The target was the protein designated "Flagellin, PadR, transcription factor, DNA.8A", or possibly one domain of it.

Target sequence: MRKDIPLHQYPKDVQIATHMIGLNYKRPYIRHGRRYYKPYRNYFCSALSGPDYETLRKMEKKGYVVSGKPGEKGIYFWMTREGLDWLGEKIRIRIHDPRD

Starting nanobody, numbered sequentially along the chain: QVQLVESGGGLVQAGGSLRLSCAASGFTYPPTSVHWYRQAPGKEREWVAAIRLSDGSTHYADSVKGRFTISRDNAKNTVYLQMNSLKPEDTAVYYCNVYVISSDGYLLSYWGQGTQVTVSS

This is the structural model for those sequences.
């Protein structure tokens, strides 16, 4: 019998990734015993320093996220398809392509 | 209409070099980043390298670090992948993958048709 790991016990990169796609507010659905999620959003605006920024930069170096131009309010990051596949494998959820 | 065209693939002996090109056109907004992926027969697609276009920063998979270099020519809207010290395990179809942020803030992804790289021993 497999058991889900509580979200807060996952590494920081997984926790940030779930926030980026709204999974911390919306539950996955179940079909034939498998868990699925379709993101309704895909973004994270980070300060240009600090632990979130450092984590997202590490994820960028693995191809899991892309970032925009740094601006006055910080820098935006988005999950790539590769990042969504990585996240889904870690949390055992099939993650569909985000909306639009 | 967005168009991505990869070129520069071919047959090369181990230890040789190739330069792949990804020529991009038809984008309303400038791309955010360009990635290279590769896929060998019977294997899953593998991320290879990326360049962030806002500042030119580059990132590489461990398997290619020190051998491959991603670069750009803004005047030609073209991104290159210089592949040196090629090995038979680099044999794959190489794909250009371009990311754009839409006006409403969504990440859009575009793929080229791929170019074959074959490295013989």
């Amino acid at each position: 019998m497999r058991k889900d790991i509580p979200l807060h016990q996952y590494p920081k990169d997984v926790q940030i990734a779930t926030h980026m796609i709204g999974l911390n507010y919306k539950r996955p659905y179940i079909r034939h015993g498998r868990r699925y999620y379709k993101p309704y959003r895909n973004y994270f605006c980070s300060a240009l320093s600090g632990p979130d920024y450092e984590t997202l930069r590490k994820m960028e170096k693995k191809g899991y996220v892309v970032s925009g131009k740094p601006g006055e309010k910080g820098i935006y990051f988005w999950m790539t398809r590769e990042g969504l596949d990585w996240l889904g494998e870690k949390i055992r959820i099939r993650i569909h392509d985000p909306r639009d | 209409q967005v168009q991505l065209v990869e070129s520069g693939g071919g047959l090369v002996q181990a230890g040789g070099s190739l330069r792949l090109s990804c020529a991009a056109s038809g984008f309303t907004y400038p791309p955010t980043s360009v990635h290279w992926y590769r896929q060998a027969p019977g294997k899953e697609r593998e991320w290879v390298a990326a360049i962030r276009l806002s500042d030119g920063s580059t990132h590489y998979a461990d398997s290619v670090k020190g051998r491959f270099t991603i670069s750009r020519d803004n005047a030609k809207n073209t991104v290159y992948l210089q592949m040196n010290s090629l090995k038979p395990e680099d044999t794959a179809v190489y794909y250009c993958n371009v990311y754009v942020i839409s006006s409403d803030g969504y990440l859009l992804s575009y793929w080229g048709q791929g170019t074959q790289v074959t490295v013989s021993s």

All structures and changes in binding described here were computed, and none was measured.

The first mutant, Y106G, removed a CDR3 tyrosine that rested against target D100. It underperformed the starting design by a wide margin in silico. The binder could no longer be placed reliably on the target, perhaps because a glycine next to its existing G105 left the loop too flexible.

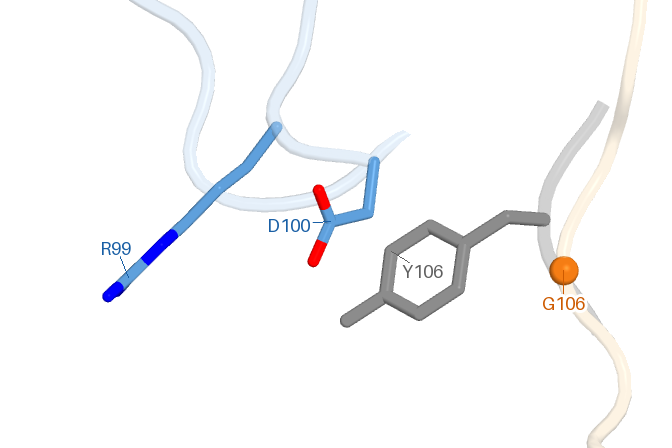
Y106G laid onto the earlier design's pose, with the old side chain in gray, the new residue in orange and target R99 and D100 in blue. Dashes in these pictures mark polar contacts in a single prediction; the text goes by what most predictions agree on, which may be fewer bonds.

L107F enlarged a CDR3 leucine that lay against target V66 and W78. Predicted affinity fell sharply. The phenylalanine reached the same residues, but the backbone hydrogen bond between binder G105 and target W78 was lost, suggesting that the bulkier ring displaced the neighboring stretch of the loop.

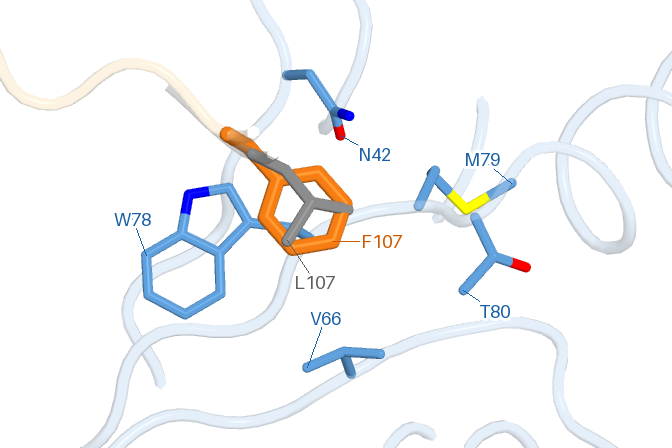
L107F with target N42, V66, W78, M79 and T80.

L107P exchanged the same leucine, seated on target V66 and W78, for proline. By the model, this mutant was far less likely to bind than the starting design. No dependable complex emerged. Proline is shorter than leucine and restricts the backbone, so it may have disturbed both packing and loop shape.

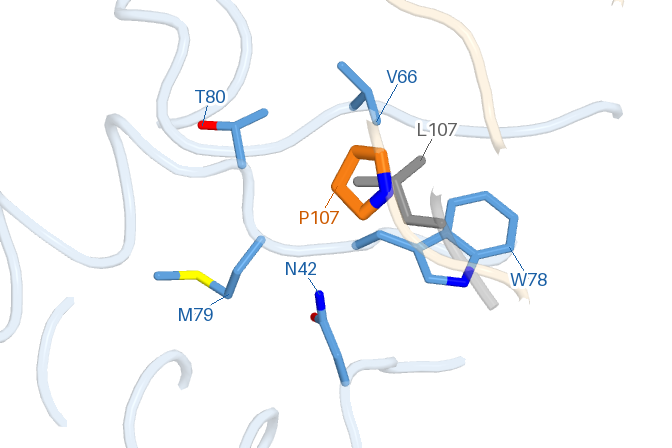
L107P with target V66, W78 and T80.

In CDR2, S54D put an acid in place of a serine that touched target K69. Predicted affinity was essentially unchanged, and the starting design remained the running best. The aspartate met K69 without forming a salt bridge. Binder W47 gained contact with target E82, and binder R52 a hydrogen bond to the backbone of target G68, but these brought no evident benefit.

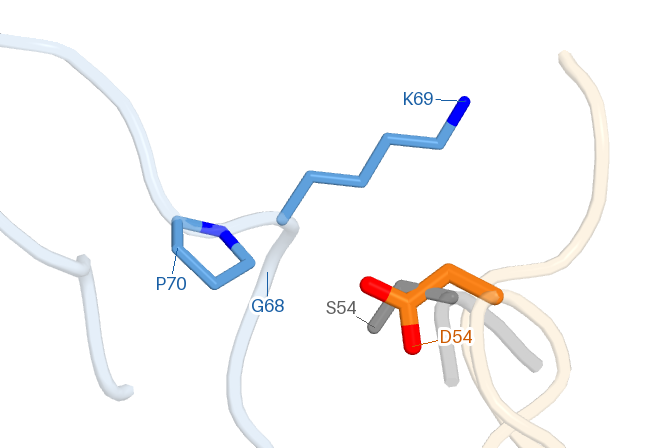
S54D with target G68, K69 and P70.

R52D reversed the charge of a CDR2 arginine that formed a salt bridge with target E60, packed against and hydrogen-bonded to target S67, and sat near the likewise positive target R57. The mutant was inferior by the score. Although binder W47 picked up target E82, the arginine's interactions were gone and the aspartate faced the negative E60, which probably accounted for the decline.

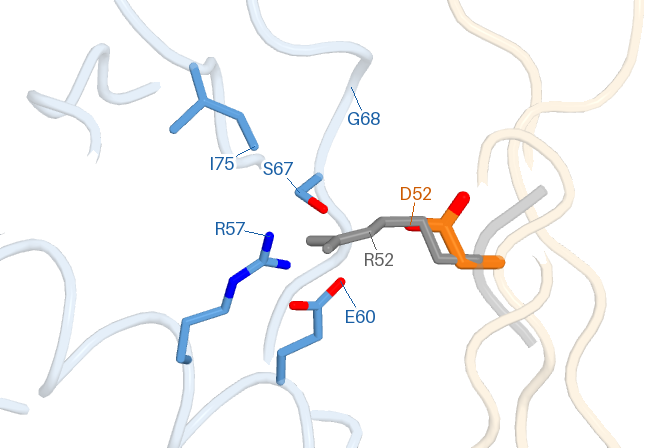
R52D with target R57, E60, S67, G68 and I75.

S33A/Y99A altered a CDR1 serine that only grazed target V66 and a CDR3 tyrosine that covered target V66 and T80. The pair underperformed the running best in silico. Binder A33 settled against V66, whereas binder A99 hardly reached it and lost T80. Removal of the ring was a plausible cause, although neither replacement was tested alone.

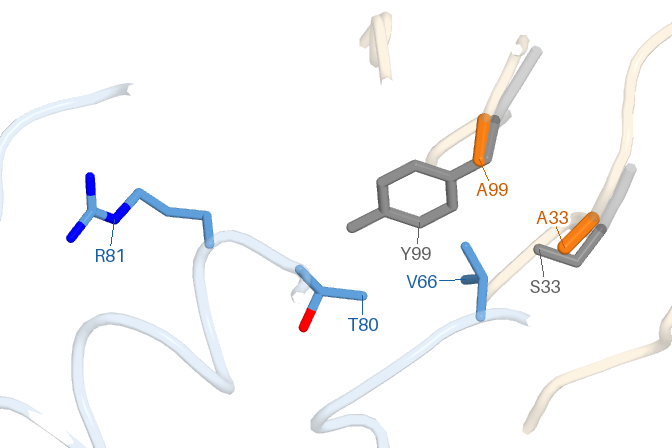
S33A/Y99A with target V66, T80 and R81.

T32Y/L107M changed a CDR1 threonine that brushed target S67 and G68, together with the CDR3 leucine on target V66 and W78. Predicted affinity fell steeply. The modelled complex was too uncertain for new contacts to be assigned. Given the earlier results at position 107, the flexible methionine may have been a poor substitute for the branched leucine, but the large tyrosine could equally have been responsible.

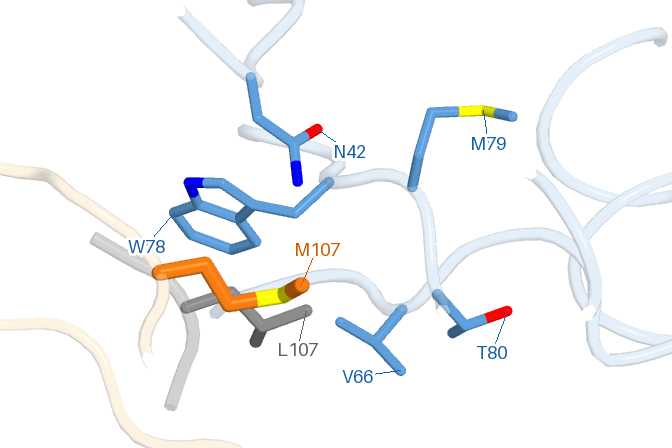
The L107M replacement of T32Y/L107M, with target V66, W78 and T80.

H35L replaced a CDR1 histidine in contact with target V66. The change was expected to hurt binding, and the starting design was retained. Leucine made only marginal contact with target G63 and V66, while binder S33 closed on V66. The flat histidine ring presumably fitted this space better than a branched side chain.

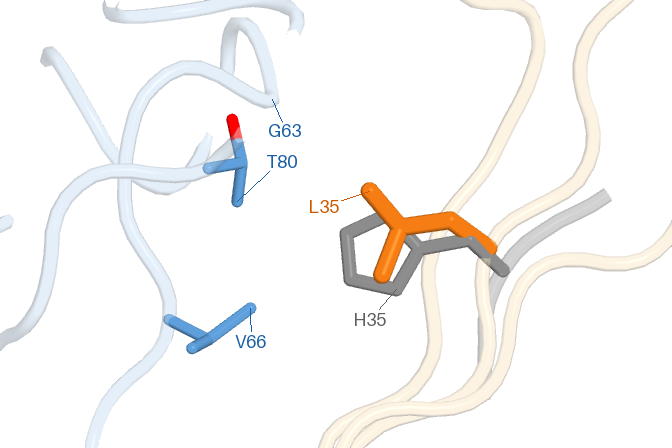
H35L with target G63, V66 and T80.

G105F added an aromatic side chain to the CDR3 glycine that shared a backbone hydrogen bond with target W78. This mutant outperformed the starting design in silico and became the running best. The phenylalanine nestled against target Y43, Y76 and W78, and binder L108 came into contact with target R99. The gain probably arose because the ring covered a cluster of aromatic residues that glycine, lacking a side chain, had left exposed.

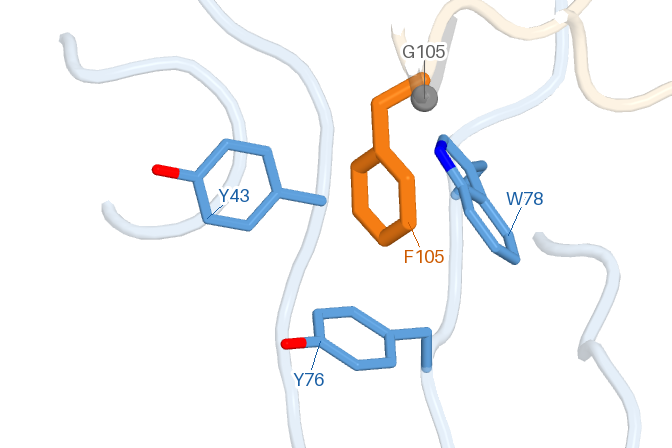
G105F with target Y43, Y76 and W78.

With G105F carried forward, L107F was tested again, replacing the leucine that adjoined target V66 and W78. The result was far inferior to the running best by the score, and no trustworthy binding arrangement was found. The similar outcome in both backgrounds suggested that this site had little room for a ring, even though one had been accommodated just two positions earlier in the loop.

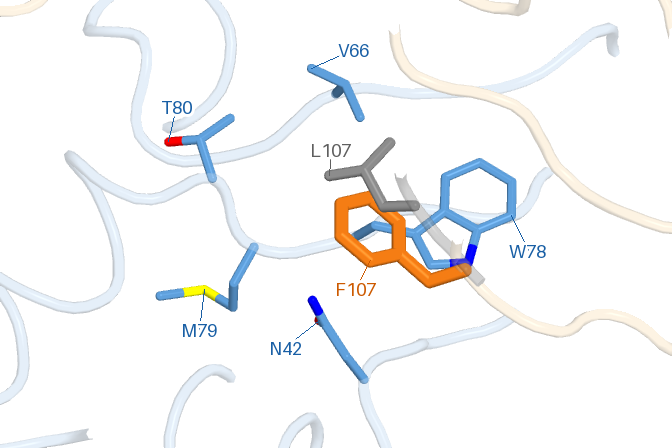
L107F with target N42, V66, W78, M79 and T80.

R52P substituted proline for the CDR2 arginine that bridged to target E60 and hydrogen-bonded to target S67, close to target R57. By the model, the mutant was less likely to bind than the running best. Proline scarcely reached E60, and binder H59 also lost its contact with that residue. A salt bridge appeared between binder D55 and target R57, and binder S33 met target V66, apparently without making up the loss. As with R52D, the arginine's polar interactions seemed to be worth more than relief from the nearby positive charge.

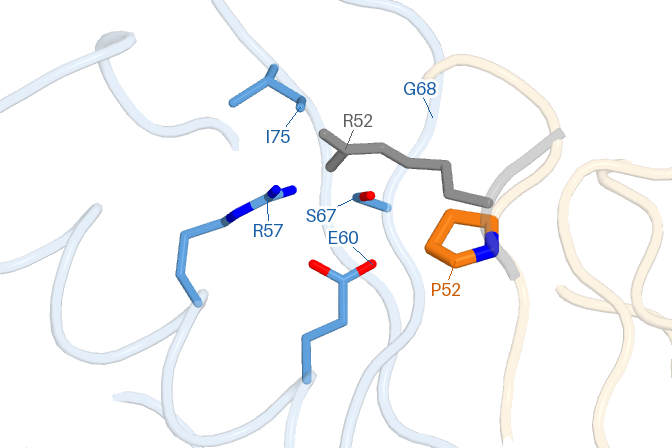
R52P with target R57, E60 and S67.

Y99T shortened the CDR3 tyrosine that spanned target V66 and T80. Predicted affinity fell. Threonine kept only a glancing contact with V66 and none with T80, much as alanine had in S33A/Y99A. Because this replacement was made alone, it gave firmer grounds for inferring that the position needed a side chain large enough to reach both residues.

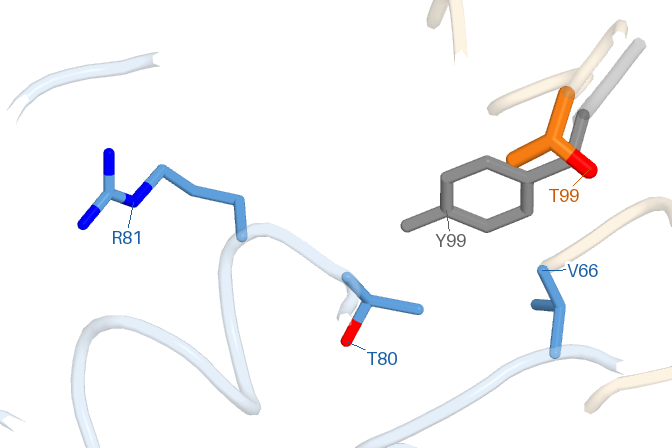
Y99T with target V66, T80 and R81.

I101V/Y106E combined two CDR3 replacements, at an isoleucine lying on target W78 and at the tyrosine that, in the running best, leaned on target R99. Together they were expected to hurt binding. Valine still touched W78, but glutamate only skimmed R99 and formed no salt bridge despite its opposite charge. Both new side chains offered less surface for packing, which may have explained the result, although their effects could not be separated.

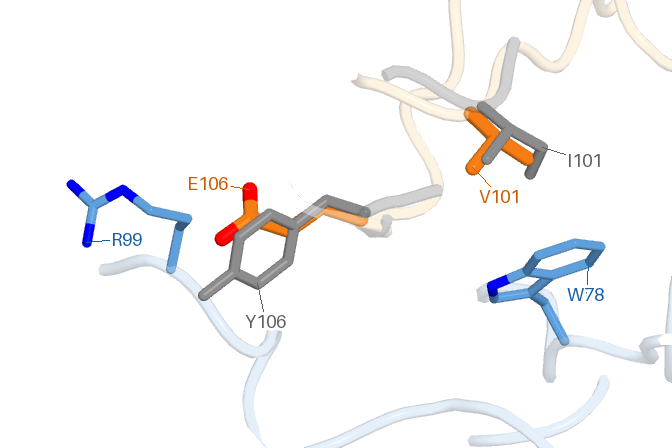
I101V/Y106E with target W78 and R99.

H59K/D104W replaced a CDR2 histidine set against target E60 and K61 and a CDR3 aspartate that formed a salt bridge with target R99. The mutant greatly underperformed in silico, leaving the G105F design as the running best. Its placement on the target was unreliable, so contacts could not explain the drop. On chemical grounds, tryptophan could not have kept the salt bridge, and lysine might have been repelled by target K61. Either replacement, or both, could have contributed.

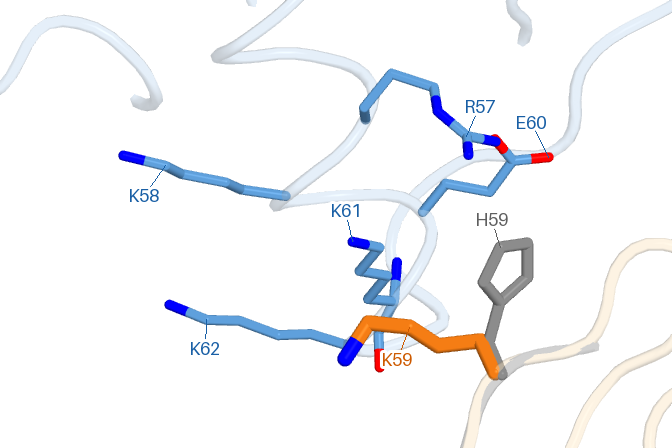
The H59K replacement of H59K/D104W, laid onto the earlier design's pose, with target R57, K58, E60, K61 and K62.

S54F placed a phenylalanine at the CDR2 serine that touched target K69. Predicted affinity rose, and the design carrying S54F/G105F became the running best. The ring extended across target G68, K69 and P70, although binder R52 lost its packing against target S67 and binder H59 its contact with target E60. Glycine, proline and the hydrocarbon part of lysine can offer a ring a largely nonpolar surface. Since aspartate had made no appreciable difference here, covering that surface probably mattered more than matching the lysine's charge.

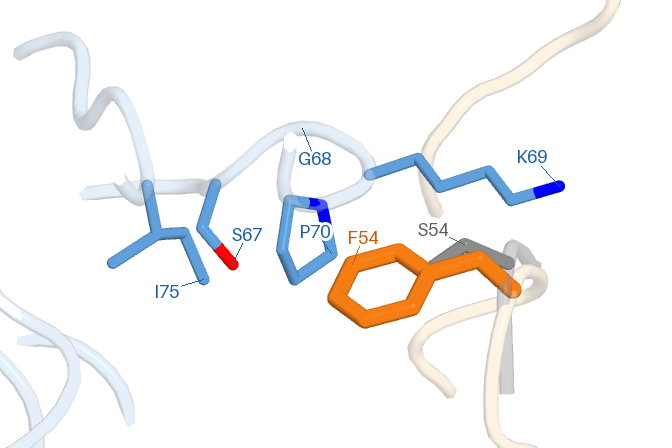
S54F with target S67, G68, K69, P70 and I75.

T32I/Y106G exchanged a CDR1 threonine, by then hydrogen-bonded to the backbone of target S67, and the CDR3 tyrosine, which contacted target R99 and D100. The mutant was superior to the running best by the score, and both replacements were kept. Isoleucine gave up the hydrogen bond and lay against target V66 and W78, while glycine retained only a trace of contact with R99. The added nonpolar packing was a plausible source of the gain, but neither replacement was isolated in this background. Y106G had been strongly disfavored in the starting design and may have been tolerated here because the neighboring binder position 105 was no longer a glycine.

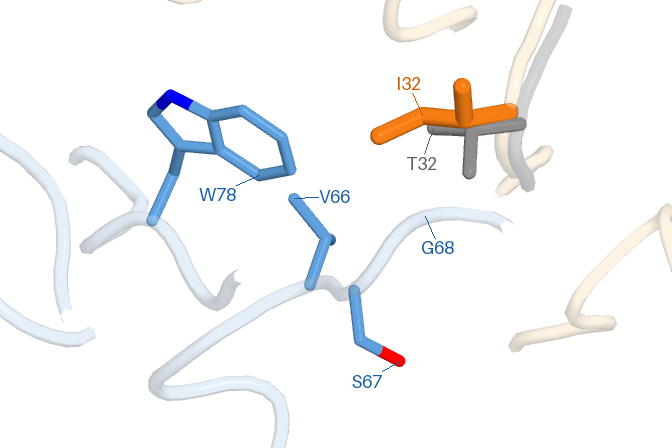
The T32I replacement of T32I/Y106G, with target V66, S67, G68 and W78.

The best design overall carried T32I/S54F/G105F/Y106G. It far outperformed the starting nanobody in silico, and its interface was predicted with confidence.

Final sequence: QVQLVESGGGLVQAGGSLRLSCAASGFTYPPISVHWYRQAPGKEREWVAAIRLFDGSTHYADSVKGRFTISRDNAKNTVYLQMNSLKPEDTAVYYCNVYVISSDFGLLSYWGQGTQVTVSS

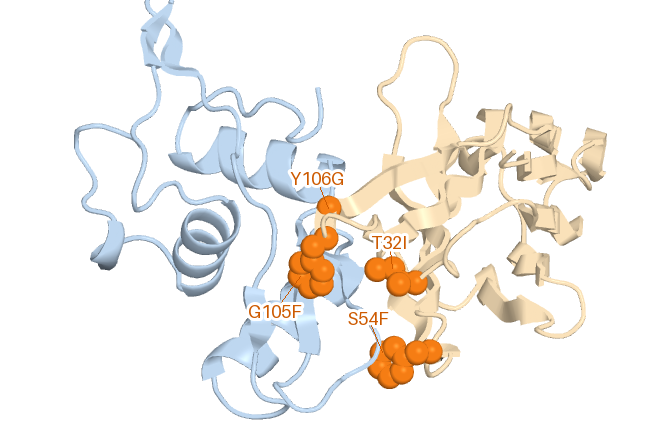
The whole final complex, with the target in pale blue, the binder in pale orange and the side chains that differ from the start (T32I/S54F/G105F/Y106G) as orange spheres.

Taken together, the predictions favored a binder that covered target V66 and W78 with closely fitting, mostly nonpolar side chains. In the final design, binder I32 and L107 touched both residues, binder I101 lay on W78, and the rings of binder H35 and Y99 rested on V66, with the tyrosine extending to target T80. Aromatic side chains were favored at two further sites: binder F54 on target G68, K69 and P70, and binder F105 on target Y43, Y76 and W78, where it also made a backbone hydrogen bond to W78. The polar contacts called for arginine at binder position 52, paired with target E60 and S67, and possibly an acid at position 104, paired with target R99. Binder W47 on target K62 and G63, binder H59 on target E60 and K61, and binder L108 on target R99 completed the interface, although their individual contributions were not tested.

The predictions argued most strongly against changing binder L107, since every mutant with phenylalanine, proline or methionine there fared far worse, the methionine alongside a second replacement. They also disfavored shrinking binder Y99, exchanging H35 for leucine, replacing R52 with an acid or proline and, more tentatively, placing glycines at both 105 and 106. Acids introduced beside target K69 or R99 produced neither a salt bridge nor a predicted gain, whereas every mutant that advanced the running best added nonpolar contact while retaining binder H35, R52, Y99 and L107.